Researcher: The target is a DUF4351 domain-containing protein from Cyanophyceae, possibly just one domain of it: MSSLYFQAELSTILPQQQEGVMEIVTSWMEQGMRQATVSLVQRLLNRRCGGISPELDLAVQQLSTPQLEELSEALLDFTSEADLVAWLNERTEG

The starting nanobody, numbered sequentially rather than by an antibody scheme, is: QVQLVESGGGVVQTGDSLMLSCTVSGHISSDDSVGWFRQTPRKQREFVAAISLRSGLMIYGNSVKGRFTVSRDNAKNMVYLRMNSLKPEDTAVYFCAVGTRSSVLDIGPSEYDYWGQGTQVTVSS

Here is the predicted structure of the unmutated complex.
Amino acid sequence: MSSLYFQAELSTILPQQQEGVMEIVTSWMEQGMRQATVSLVQRLLNRRCGGISPELDLAVQQLSTPQLEELSEALLDFTSEADLVAWLNERTEG
Amino acid sequence: QVQLVESGGGVVQTGDSLMLSCTVSGHISSDDSVGWFRQTPRKQREFVAAISLRSGLMIYGNSVKGRFTVSRDNAKNMVYLRMNSLKPEDTAVYFCAVGTRSSVLDIGPSEYDYWGQGTQVTVSS
Repeated sequence: MSSLYFQAELSTILPQQQEGVMEIVTSWMEQGMRQATVSLVQRLLNRRCGGISPELDLAVQQLSTPQLEELSEALLDFTSEADLVAWLNERTEG
Repeated sequence: QVQLVESGGGVVQTGDSLMLSCTVSGHISSDDSVGWFRQTPRKQREFVAAISLRSGLMIYGNSVKGRFTVSRDNAKNMVYLRMNSLKPEDTAVYFCAVGTRSSVLDIGPSEYDYWGQGTQVTVSS
């Protein structure tokens, strides 16, 4: 549905502008998908850990997409905020 | 209001390990972060590592990741920096600092309010 609507709107502009619009829209879609993933992971962490400090929320927001995917599986075993910290430290430990 | 004292610096050889200590005294909060920075002549102060006093969340600079470990002992008000596999490029004055209003993720020097006087680490080839 949204893809079909997008194709129709794109056809109303000049070809050279179409490439620029496609790059912008693709960037917005990727950013939106990432933000949704972060929001979902944060909601799951809040349920599993009983609340997450703002510092840890920021740390989760800075994870790469592969790391967020890995975290979404690992959080199923979390019972506290300390489990999230341990998980994060394993990936940032020098 | 907050006082910081670094110790443990010295001259070591390439490949050696060294542990720096930072004694933090005064009015500190569990919400504070303790960071390690280093500075060489003619360069800006470089972020090395930091630890949150509340959570124990740790952050490392890219140049030291995998070699250095930050840790804390809240009962003793101590923060440590263990430096393994030292290289001549690690030669610098090392400072510990306390950030009283920001998370450990805020790694800029301007986010740290109180600073120690620094301890020299020299790594010989």

Where does it sit?

Modeller: On a mostly helical surface, spanning target S53 to Q62 and E81 to E93. Every structure and outcome here is computed, not measured.

In the nanobody's CDR2, S52 and S55 hydrogen-bond to target E55, while L57 rests against target E55, L56 and L88. The backbones of binder G56 and M58 bond to target N89, and that of M58 also to T92. Framework Y60 lies along target T92 to G94. From CDR3, S103 and V104 meet target E55, and L105 covers target L58 and A59. This design is our initial template.

Researcher: What happens with G56I in CDR2 and L105Y in CDR3?

Modeller: The mutant is computed to be strongly unfavorable. It has no reliable placement, leaving neither the backbone bond to target N89 nor the packing on L58 and A59 assured. Both mutations add bulk, and their effects can't be separated.

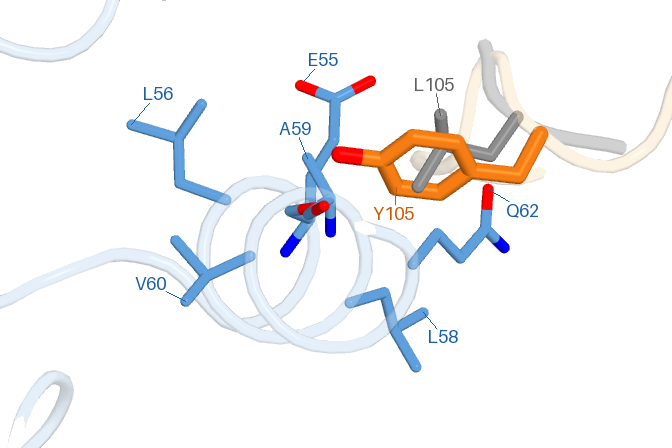
L105Y overlaid on the template's pose near target L58, A59 and Q62, with the old side chain gray, the new one orange and target residues blue. Only one of the repeated predictions is pictured each time, with dashes for its possible hydrogen bonds; the text counts only contacts that most of the models share.

Researcher: And S52H with L57F, both in CDR2?

Modeller: That pair is also computed to be strongly unfavorable. Rings replace the hydroxyl bonded to target E55 and the leucine nestled against L56 and L88. The binding position becomes uncertain, and either mutation could be responsible.

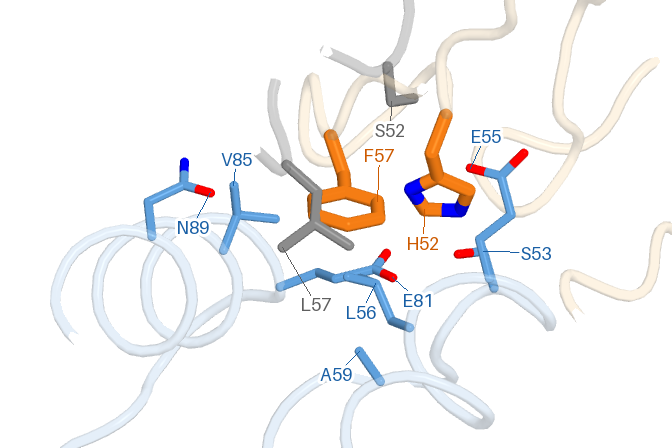
L57F and S52H near target E55, L56, V85 and N89.

Researcher: What about L57R alone?

Modeller: It is computed to be unfavorable by a wide margin. No dependable arrangement emerges. Arginine might seem a partner for target E55, but the leucine also touches target L56 and L88, a greasy patch that probably accommodates a charge poorly.

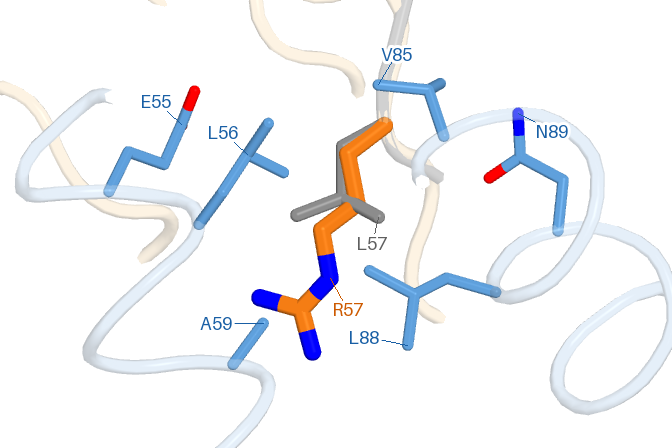
L57R overlaid on the template's pose near target E55, L56 and L88.

Researcher: How do S33A in CDR1, S52T and L105I fare together?

Modeller: Though conservative, they are computed to be unfavorable. Binder S33 only grazes target E55, whereas S52 bonds to it and L105 meets target L58 and A59. Threonine and isoleucine branch close to the backbone, which might disturb the fit, but the docking is too uncertain to tell.

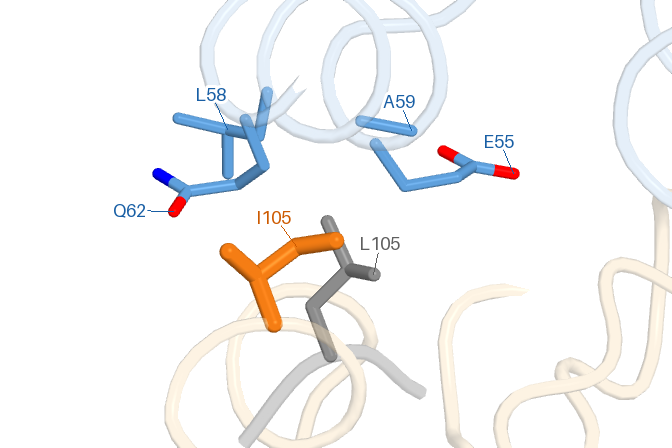
L105I beside target E55, L58, A59 and Q62.

Researcher: What does S52H do by itself?

Modeller: Alone, it is computed to be strongly unfavorable, so it needs no help from L57F to unsettle the complex. Histidine may be unable to reproduce serine's hydrogen bond to target E55 or offer anything in exchange, though no trustworthy structure shows this.

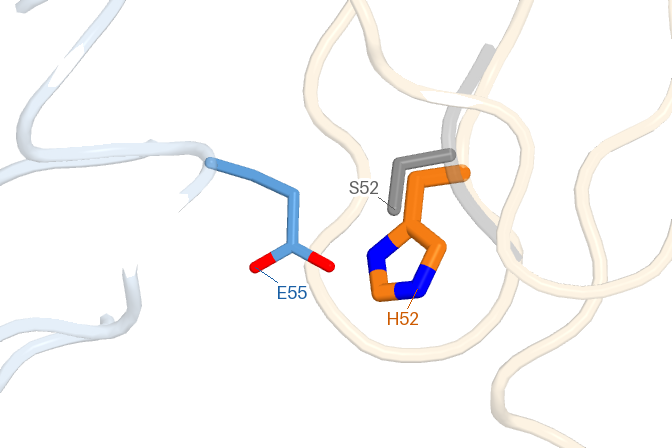
S52H beside target E55.

Researcher: Suppose we combine S33E, S52T and L57I.

Modeller: The result is computed to be very unfavorable. The nanobody finds no settled position. Glutamate at binder 33 could repel nearby target E55, while the other mutations reshape the residue bonded to E55 and the one packed against L56 and L88. None is isolated here.

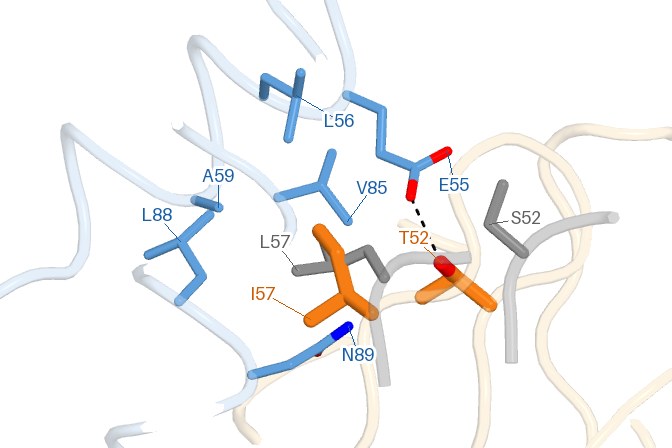
L57I and S52T near target E55, L56 and L88.

Researcher: And V104K, in CDR3?

Modeller: Lysine there is computed to be unfavorable. Valine leans on target E55 and bonds to it through the backbone, whereas the mutant can't be placed with confidence. Compact nonpolar packing may be worth more here than an opposite charge on a long, flexible chain.

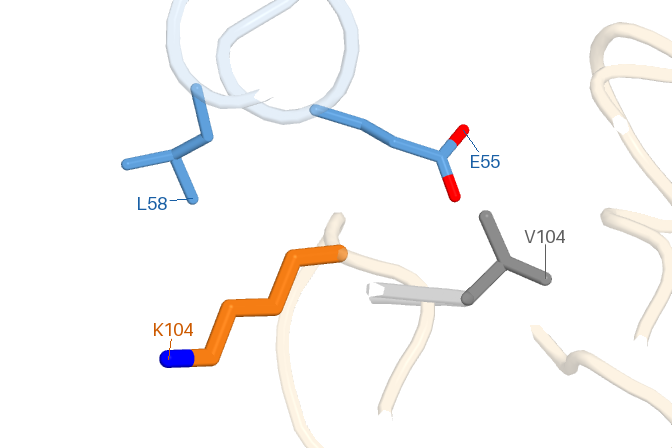
V104K overlaid on the template's pose near target E55 and L58.

Researcher: What of S52N with L105I?

Modeller: This mutant is computed to be strongly unfavorable. Asparagine could in principle still bond to target E55, and isoleucine could still cover L58 and A59, yet no convincing complex forms. Similar chemistry evidently doesn't guarantee a similar fit.

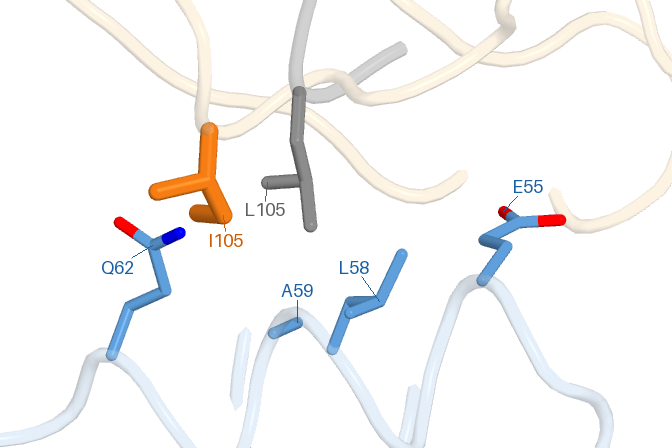
L105I near target L58, A59 and Q62.

Researcher: How about S55H, G56H and M58T, all in CDR2?

Modeller: Together they are computed to be heavily unfavorable. The original residues hydrogen-bond to target E55, N89 and T92, linking both halves of the site. Altering them all may distort the loop, but the resulting placement is too doubtful to reveal which matters most.

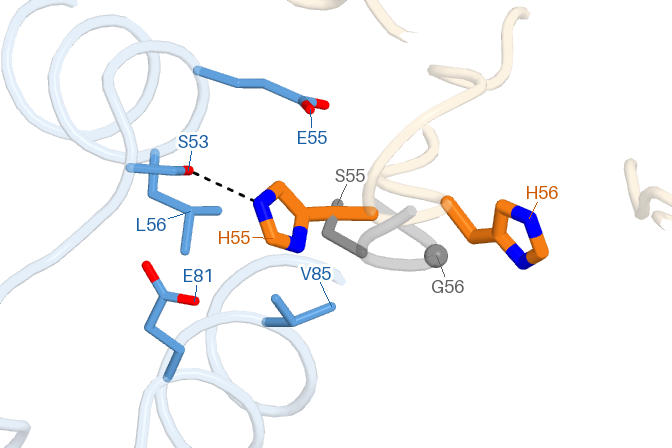
S55H and G56H near target S53, E55, E81 and V85.

Researcher: And G56S with S103G?

Modeller: Small as they are, these mutations are computed to be strongly unfavorable. The template's backbone bond to target N89 and serine packing on E55 give way to an ill-defined interface. Moving a glycine out of CDR2 and putting one into CDR3 could change the shapes both loops prefer.

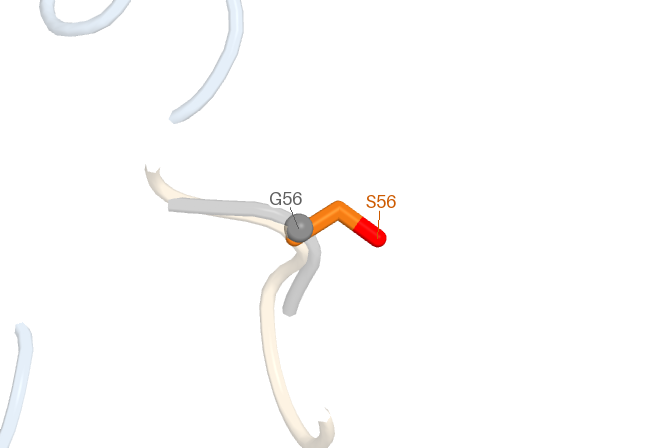
G56S overlaid on the template's pose, with no target residue close enough to draw.

Researcher: What does S102V do in CDR3?

Modeller: It is computed to be neutral, so the template stays. Neither serine nor valine touches the target consistently. Binder S103 gains a hydrogen bond to target E55, perhaps offsetting the loss of M58's backbone bond to target T92 and Y60's contact with E93.

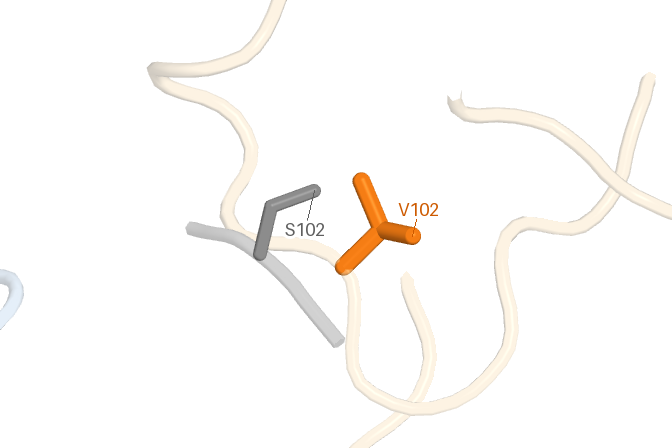
S102V, with no target residue close enough to draw.

Researcher: And its neighbor, S103H?

Modeller: That is computed to be roughly neutral too, and isn't kept. Serine lies against target E55, while histidine lies against L58 instead, and binder V104 loses its backbone bond to E55. It looks like an even trade.

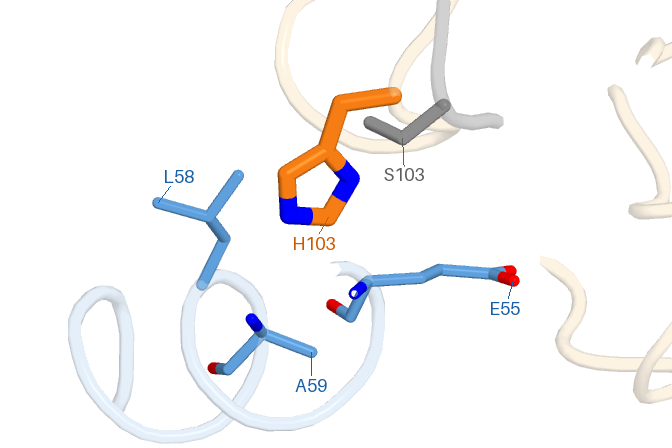
S103H near target E55, L58 and A59.

Researcher: What about G56F alone?

Modeller: Phenylalanine is computed to be unfavorable. The backbone bond to target N89 survives and the ring adds no contact, so the contacts don't explain the decline. Glycine may allow a loop conformation that is harder to adopt with a side chain.

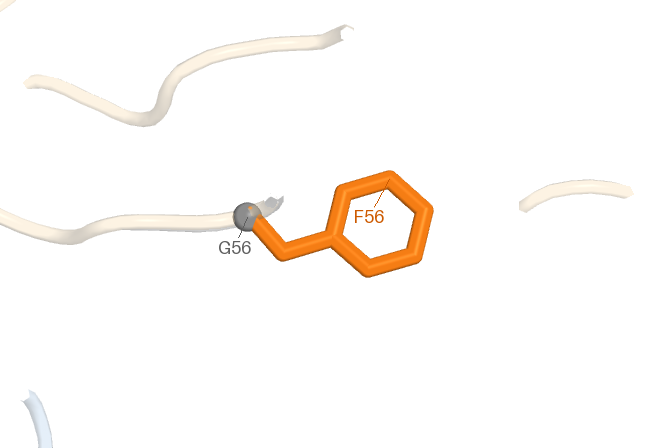
G56F, with no target residue close enough to draw.

Researcher: How does S52Y with S102H fare?

Modeller: The pair is computed to be favorable and becomes the template. Tyrosine packs against target E55 in place of serine's hydrogen bond. Histidine, where serine had no lasting contact, touches target P54 and hydrogen-bonds to E55. Binder V104 gains target L58 but loses its backbone bond to E55; the M58 bond to target T92 and Y60 contact with E93 also go.

Histidine may take over the bonding while both rings add contact area, though neither mutation appears alone. Position 52 can clearly hold a large residue in this setting.

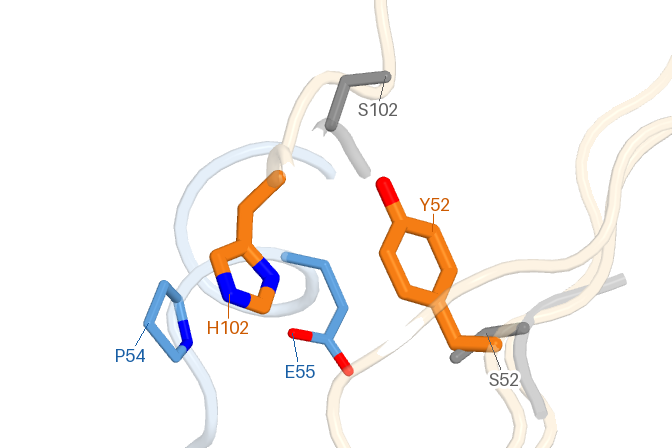
S52Y and S102H beside target P54 and E55.

Researcher: On that template, what do S55L and G56H do?

Modeller: They are computed to be strongly unfavorable. Leucine cannot supply serine's side-chain bond to target E55, and histidine replaces the glycine bonded to N89. Either might account for the nanobody no longer docking in a definite way.

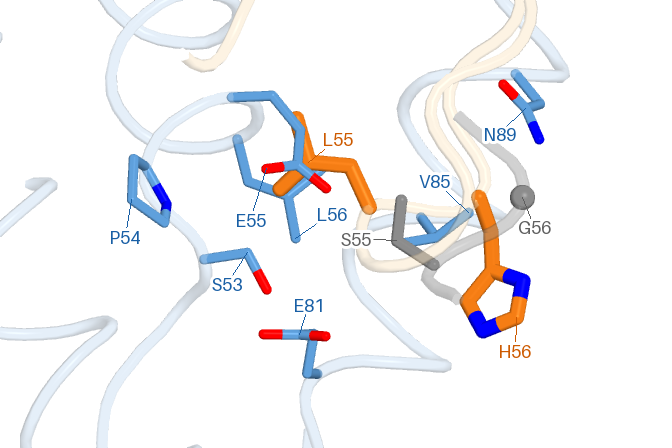
S55L and G56H overlaid on the template's pose near target E55, V85 and N89.

Researcher: And L105R?

Modeller: Arginine is computed to be favorable, and the template takes it on. By now the leucine rests against target Q62 rather than L58 and A59. Arginine keeps that packing and adds a hydrogen bond, plausibly because its long stem and polar tip both suit glutamine. Binder Y60 also regains target E93.

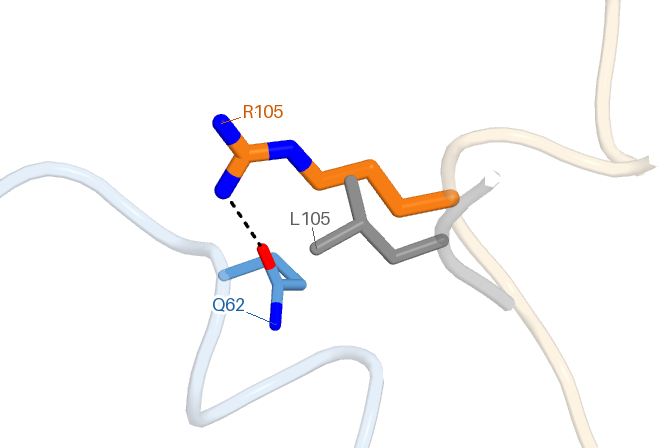
L105R beside target Q62.

Researcher: What about M58K, S103V and D106E together?

Modeller: The combination is computed to be favorable and is carried forward. Lysine retains methionine's backbone bond and packing with target N89, and also reaches E93, forming a salt bridge. Binder 103, previously without a stable contact, now just brushes target L58, and 106 still makes none. The salt bridge is the likeliest contributor, but no mutant isolates it.

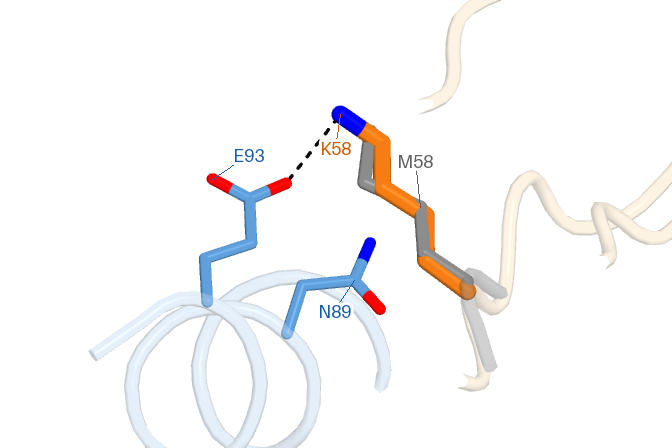
M58K beside target N89 and E93.

Researcher: Which design is best overall?

Modeller: The one carrying S52Y, M58K, S102H, S103V, L105R and D106E. It is computed to be far more favorable than the start, although its predicted interface is only moderately confident: QVQLVESGGGVVQTGDSLMLSCTVSGHISSDDSVGWFRQTPRKQREFVAAIYLRSGLKIYGNSVKGRFTVSRDNAKNMVYLRMNSLKPEDTAVYFCAVGTRHVVREIGPSEYDYWGQGTQVTVSS

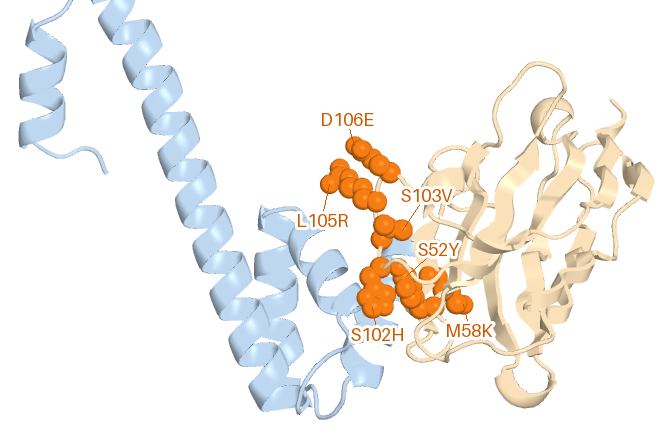
The final complex, with the target pale blue, the binder pale orange and side chains that differ from the start as orange spheres.

Researcher: So what does this target want from a binder?

Modeller: The predictions favor surrounding target E55 with a small hydrogen-bonding serine at binder 55 and packing from Y52, L57 and V104. Nonpolar side chains suit the last two: L57 covers target L56 and L88, and V104 covers L58 and A59. Tyrosine at 52 is supported only alongside H102, which in the final model touches target P54 but no longer shows its bond to E55.

They also favor glycine at binder 56, backbone bonds from 56 and 58 to target N89, and Y60 against T92 and E93. Long, positive side chains suit the ends of the site, with R105 at target Q62 and, less certainly, K58 at E93. Binder 103 and 106 contribute little direct contact.

The mutations to avoid are positive charges at binder 57 or 104, despite the nearby glutamate, histidine alone at 52, and replacements for G56. Threonine or asparagine at 52, changes to S55, and isoleucine or tyrosine at 105 are suspect too, but appear only in combinations.